The binder covers a long, largely hydrophobic surface of Mitofissin from Saccharomyces cerevisiae, formed by two helices and the loop between them. It is an 80-residue minibinder, and all three of its helices meet this surface.

Target sequence: MTLVGKLVHISIDLVLVSTCLAGIKRNTGLTPKLETLDNQTMRNYMKRYLNLGESVYDYSVATCGSSTYFARK

Starting binder: HNPAAAFIEIMTYIGNGEHDKAVESMISIATDDREVAKRVEAAAGGDDDVRDTAKFQADFNKSLIPLLKQFLADTRAANN

Folding the sequences together gives this model.
């Protein structure tokens, strides 16, 4: 696997992790607390990262027309 | 690891209400990916675009891991 291919794989993993975190937020209302990060620039990137996951999650739910959460009735 | 398989496994944990197991899997992925990114950075040589991207990904995962570990504790408290 090429070096670029490895970087693409990590990017996909990051998006999937963010989407799953959005799923937990929808189920529990819980989300990671960003104030524990000392670096303001990284805190801002992480905030945007979590917002991305919420957008991806909500888009996926709306597009599929199906629920990925079986307990919701 | 296969991203699609990992995604399905994690979403299955979330659907079952096993949020702590979902977060544990995310920590494992972030840890493995940080190490891969560090190896890509070291292997990039003179390719500045690859090296700089790998460095950013390694630094991002380095910050993400402790965030996820703290979050794991939150999900465990909520389960009880």
């Amino acid at each position: 696997m090429t070096l670029v291919g490895k970087l693409v794989h990590i990017s996909i993993d990051l998006v999937l992790v963010s989407t799953c975190l959005a799923g937990i937020k929808r189920n529990t209302g819980l989300t990671p607390k960003l104030e524990t990060l000392d670096n303001q620039t990284m805190r801002n990137y992480m905030k945007r990262y979590l917002n991305l996951g919420e957008s991806v999650y909500d888009y996926s739910v709306a597009t599929c027309g199906s629920s990925t959460y079986f307990a919701r009735k | 690891h296969n991203p699609a398989a990992a995604f399905i496994e994690i979403m299955t944990y979330i659907g079952n209400g096993e949020h702590d197991k979902a977060v544990e899997s995310m920590i494992s992925i972030a840890t493995d990916d940080r190490e891969v990114a560090k190896r890509v950075e070291a292997a990039a040589g003179g390719d500045d675009d690859v090296r700089d991207t790998a460095k950013f990904q390694a630094d991002f995962n380095k910050s993400l891991i402790p965030l996820l570990k703290q979050f794991l504790a939150d999900t465990r408290a909520a389960n009880n």

Every structure and effect on binding here is a computed estimate, presumably reasonable but never measured.

## Candidate 1: position 71

The binder takes leucine in place of Phe71, which rests against target Leu21, Ile24 and loop residues Leu30 to Pro32. Against the target, this variant is predicted to perform on par with the starting design, which remains the current lead. Leucine keeps only the loop contacts, suggesting that the ring's longer reach is dispensable.

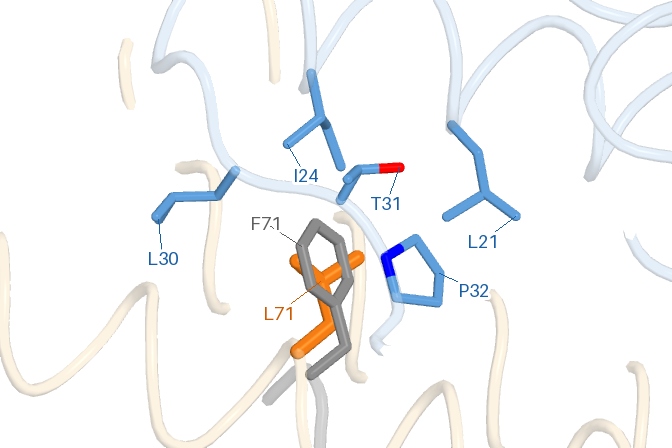
Leucine (orange) in place of Phe71 (gray), with target Leu21, Ile24 and Leu30 to Pro32 in blue. The close-ups each come from a single predicted structure, whose polar contacts are dashed; the text counts only contacts that most of the models share.

## Candidate 2: positions 8, 57, 66 and 71

This candidate has threonine in place of Ile8, leucine in place of both Gln57 and Phe71, and lysine in place of Pro66. Binder Ile8 and Pro66 have no lasting target partners; Gln57 touches target Leu7 and Ile10 and hydrogen-bonds to Ser11 and the Leu7 backbone.

Against the current lead, the variant wins slightly on predicted affinity, and all four replacements carry forward. Leu57 keeps the packing without the hydrogen bonds, Lys66 bonds to the backbone of target Thr36, Leu71 holds the loop, and Thr8 stays clear. No single replacement can take the credit.

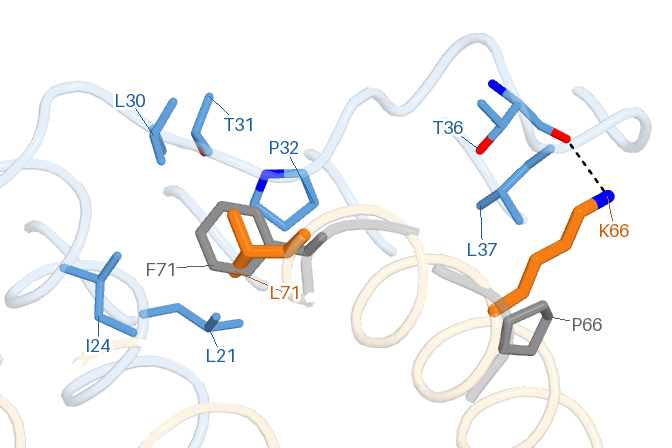
Leucine in place of Phe71 and lysine in place of Pro66, with target Leu30 to Pro32, Thr36 and Leu37.

## Candidate 3: position 2

Proline goes in place of Asn2, which precedes the first helix and has no lasting target contact. The variant's modelled affinity is higher than the current lead's, so it takes over. Proline also stays clear, while binder Ile14 and His19 regain hydrogen bonds to target Asn27. It may stiffen the start of the helix, though direct contacts offer no explanation.

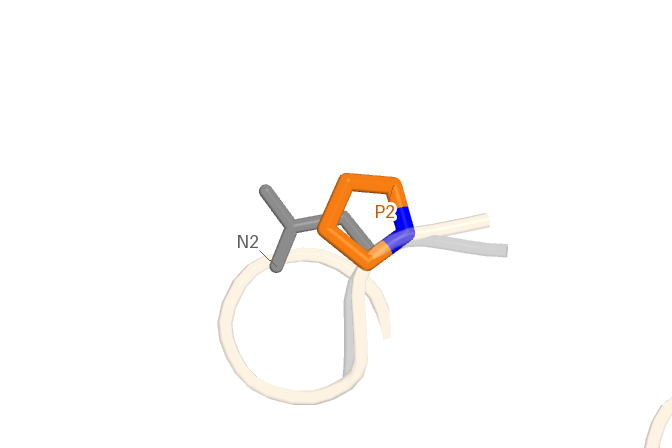
Proline in place of Asn2, with no target residue near enough to draw.

## Candidate 4: position 61

Leucine goes in place of Asn61, a third-helix residue that grazes target Ile10 and Leu14. This variant is predicted to perform worse than the current lead and is dropped. Leucine settles against target Leu14, but binder Pro3 loses target His9 and Ile12. That distant shift may matter, though the cause is unclear.

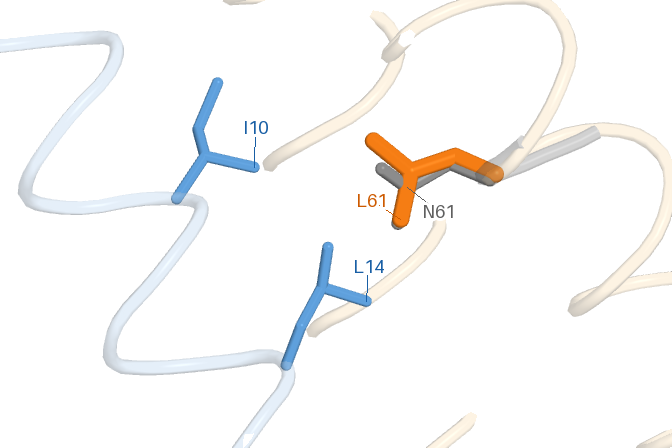
Leucine in place of Asn61, beside target Ile10 and Leu14.

## Candidate 5: position 75

Isoleucine goes in place of Thr75, which brushes target Leu30 from late in the third helix. The variant wins on predicted affinity and becomes the current lead. Isoleucine only grazes target Ile24 and Leu30, while binder Lys66 and Leu67 gain packing against target Thr36. A nonpolar side chain plausibly suits this greasy edge, although such light contact explains little.

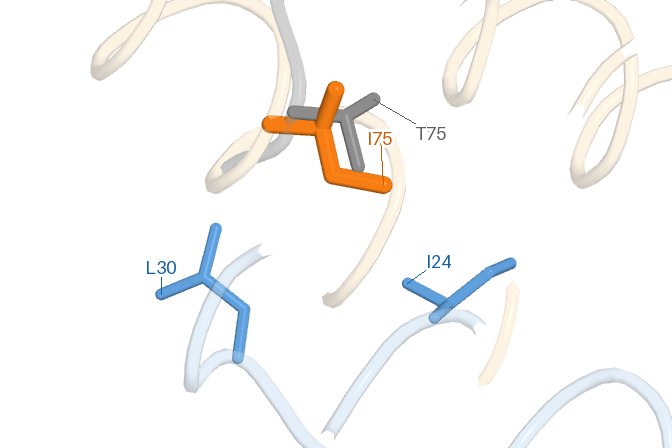
Isoleucine in place of Thr75, beside target Ile24 and Leu30.

## Candidate 6: position 57

Glutamine returns in place of Leu57, which lies against target Leu7 and Ile10. Computed affinity seems about the same, and leucine stays. Glutamine restores its hydrogen bonds to target Ser11 and the Leu7 backbone, but these perhaps only repay the cost of stripping water from its amide.

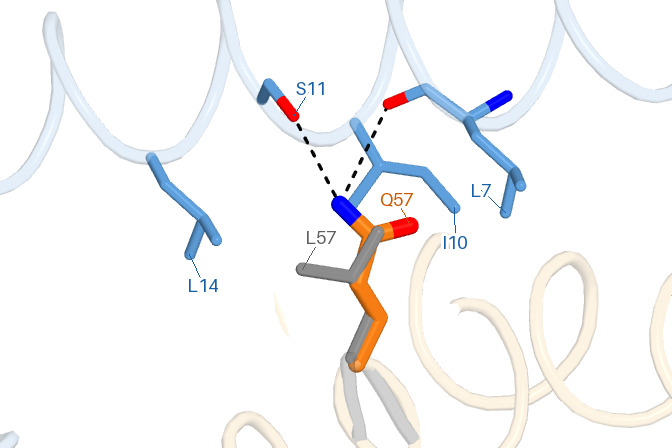
Glutamine in place of Leu57, with target Leu7, Ile10, Ser11 and Leu14.

## Candidate 7: position 60

Leucine goes in place of Phe60, which sits among target Leu14, Met42, Tyr45, Met46 and Tyr49. The variant is expected to perform on par with the current lead and is not kept. Leucine retains only target Leu14 and Met46, so a smaller hydrophobic bridge between the target's helices may suffice.

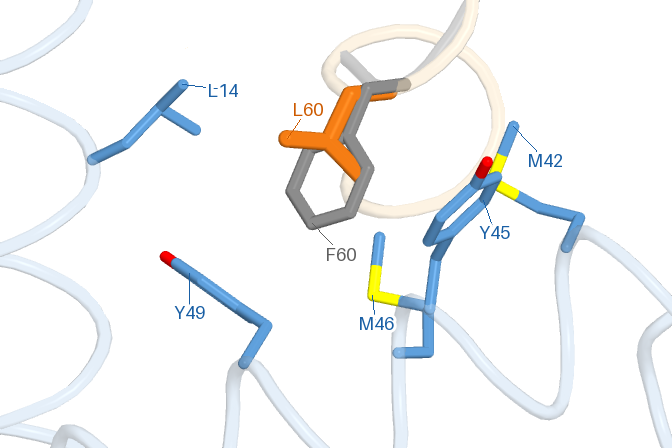
Leucine in place of Phe60, with target Leu14, Met42, Tyr45, Met46 and Tyr49.

## Candidate 8: position 57

Phenylalanine goes in place of Leu57, the neighbor of target Leu7 and Ile10. The variant ties on predicted affinity, leaving the current lead unchanged. The ring also reaches target Leu14, while binder Asp74 loses its salt bridge to target Lys33. With glutamine, leucine and phenylalanine faring alike, this position appears permissive.

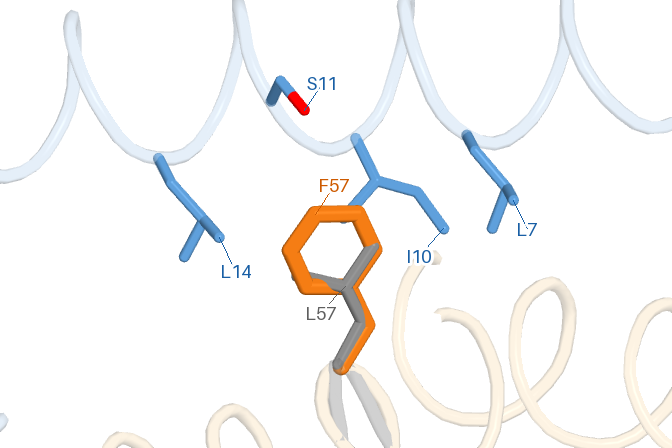
Phenylalanine in place of Leu57, with target Leu7, Ile10, Ser11 and Leu14.

## Candidate 9: position 61

Leucine in place of Asn61, which skims target Ile10 and Leu14, is now tried in a binder carrying Ile75. Modelled affinity seems the same as the current lead's, and asparagine stays. Leucine again meets target Leu14. It helps in neither background, so extra hydrophobic contact here seems to buy nothing.

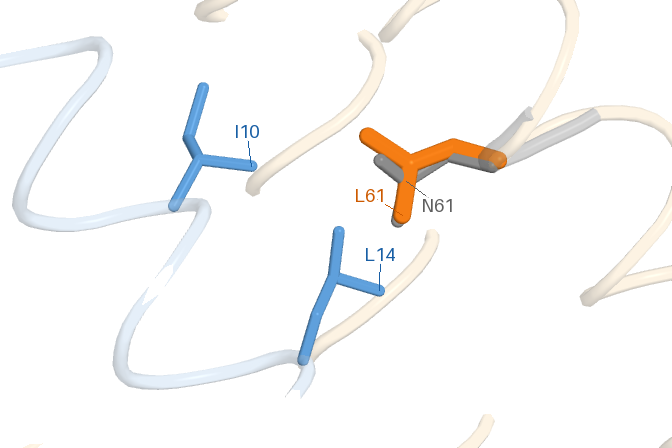
Leucine in place of Asn61, next to target Ile10 and Leu14.

## Candidate 10: position 36

Glutamate goes in place of Val36, a second-helix residue touching target Lys6 and Ile10. The variant is predicted to perform on par with the current lead, which stands. Glutamate keeps target Ile10 and forms a salt bridge with Lys6. Water competes for such charges, which may explain why the pairing adds little.

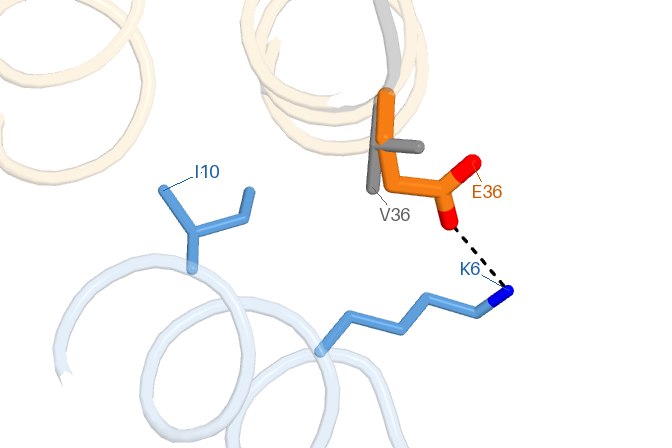
Glutamate in place of Val36, beside target Lys6 and Ile10.

## Candidate 11: positions 7, 33, 40 and 66

Leucine goes in place of Phe7, Val40 and Lys66, and phenylalanine in place of Asp33. Phe7 touches target Leu16 and Cys20; Val40, target Leu3, Lys6 and Leu7; and Lys66, target Thr36. Asp33 lies against target Ile10 and the like-charged Asp13.

The variant loses heavily on predicted affinity and is discarded. Phe33 leaves target Asp13 and adds Leu7, Ser11 and Leu14. Binder Leu7 keeps the old partners, Leu40 holds only target Leu7, and Leu66 lacks the hydrogen bond. Added bulk may displace the second helix, but no replacement is isolated.

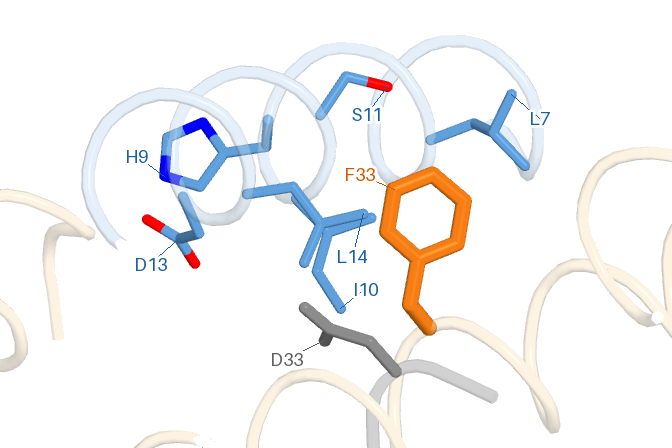
Phenylalanine in place of Asp33, with target Leu7, Ile10, Ser11, Asp13 and Leu14.

## Candidate 12: positions 10, 36, 48 and 57

The binder takes lysine in place of Ile10, glutamate in place of Val36, serine in place of Asp48 and glutamine in place of Leu57. Its Ile10 touches target Cys20, its Val36 and Leu57 share target Ile10, and its Asp48 has no lasting partner.

Computed affinity is lower, so the current lead stays. Glu36 and Gln57 make their earlier polar bonds, Ser48 stays clear, and Lys10 still meets target Cys20. Since Glu36 and Gln57 each tie alone, suspicion falls on lysine's charge in a nonpolar patch, though Ser48 or the combination could be responsible.

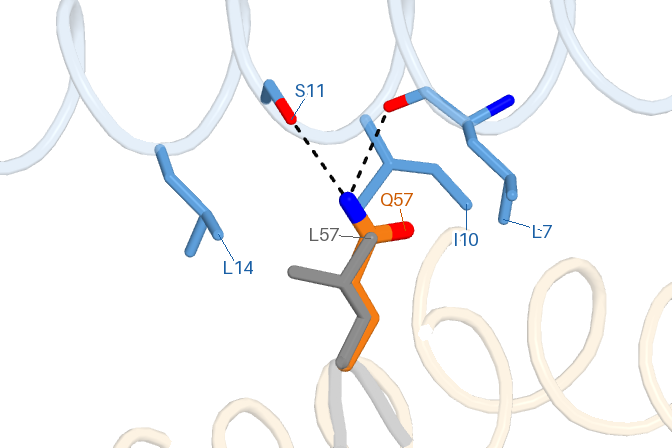
Glutamine in place of Leu57, near target Leu7, Ile10, Ser11 and Leu14.

## Candidate 13: positions 22, 29, 33 and 60

Valine goes in place of Ala22, lysine in place of both Ile29 and Asp33, and glutamine in place of Phe60. Ala22 grazes target Ile24, binder Ile29 and Asp33 touch target Asp13, and Phe60 spans the target's helices.

This variant is predicted to perform far worse than the current lead and is dropped. Both lysines meet target Asp13, binder Lys33 through a salt bridge, and Val22 changes little. Gln60 only skims target Met42, Tyr45 and Met46, while binder Phe7 leaves target Leu16 and Cys20 for Tyr57. Together, the replacements may remove enough hydrophobic surface to shift how the binder sits.

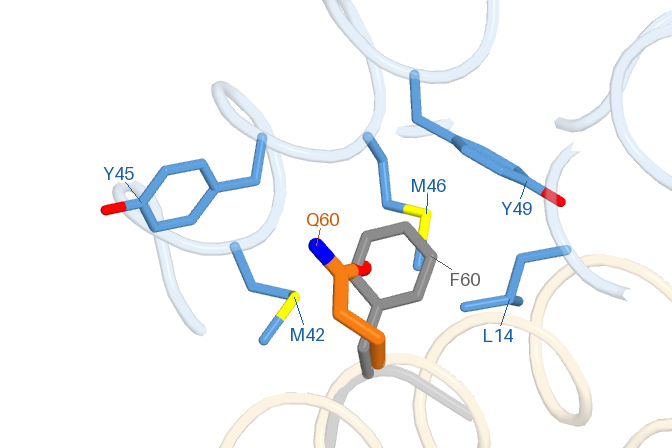
Glutamine in place of Phe60, with target Leu14, Met42, Tyr45, Met46 and Tyr49.

## Candidate 14: positions 19, 63, 64 and 75

Alanine goes in place of His19, valine in place of Ser63, tryptophan in place of Leu64 and aspartate in place of Ile75. His19 hydrogen-bonds to target Asn27; Ser63 touches target Leu37 and Met42; Leu64 meets target Met46 and Tyr49; and Ile75 grazes target Ile24 and Leu30.

Against the current lead, the variant loses by a wide margin on predicted affinity and is set aside. Trp64 adds target Val17, Leu21, Leu50 and a hydrogen bond to Tyr49, and Val63 adds target Met46. Ala19 loses the bond to target Asn27, and Asp75 presses against target Leu30. Crowding, the lost bond and a charge on a greasy surface could each contribute.

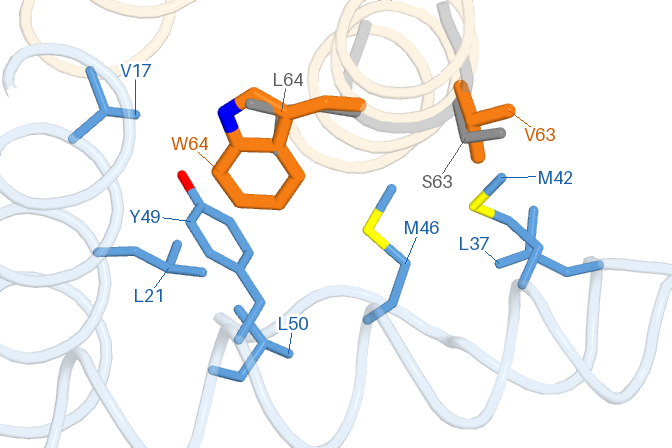
Tryptophan in place of Leu64 and valine in place of Ser63, with target Val17, Leu21, Met42, Met46 and Tyr49.

## What the predictions favor

The best design is candidate 5, predicted to bind far better than the start. It carries Pro2, Thr8, Leu57, Lys66, Leu71 and Ile75.

Final binder: HPPAAAFTEIMTYIGNGEHDKAVESMISIATDDREVAKRVEAAAGGDDDVRDTAKFLADFNKSLIKLLKQLLADIRAANN

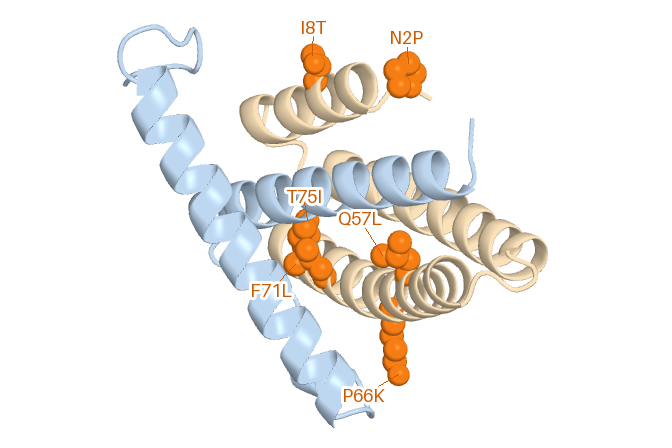
The final complex, with the target pale blue, the binder pale orange and the side chains changed from the start as orange spheres.

The predictions favor a broad hydrophobic face. Binder Phe7, Ile10, Met11, Ile14 and Met26 surround target Cys20, while binder Val40 covers target Leu3 and Leu7. Binder Phe60 and Leu64 meet target Met46 and Tyr49, and binder Leu67 and Leu71 hold the loop. Polar links join binder His19, Lys66 and Asp74 to target Asn27, Thr36 and Lys33, respectively.

On the binder, proline at 2 and isoleucine at 75 bring the clearest predicted gains. Leucine or phenylalanine serves at 60 and 71, and positions 36 and 57 accept polar or nonpolar side chains. Leucine at 61 offers no benefit. Judging only from combined replacements, the predictions disfavor charge at 10, 29 or 75, a polar residue at 60, extra bulk at 33, 40 or 64, and the loss of His19.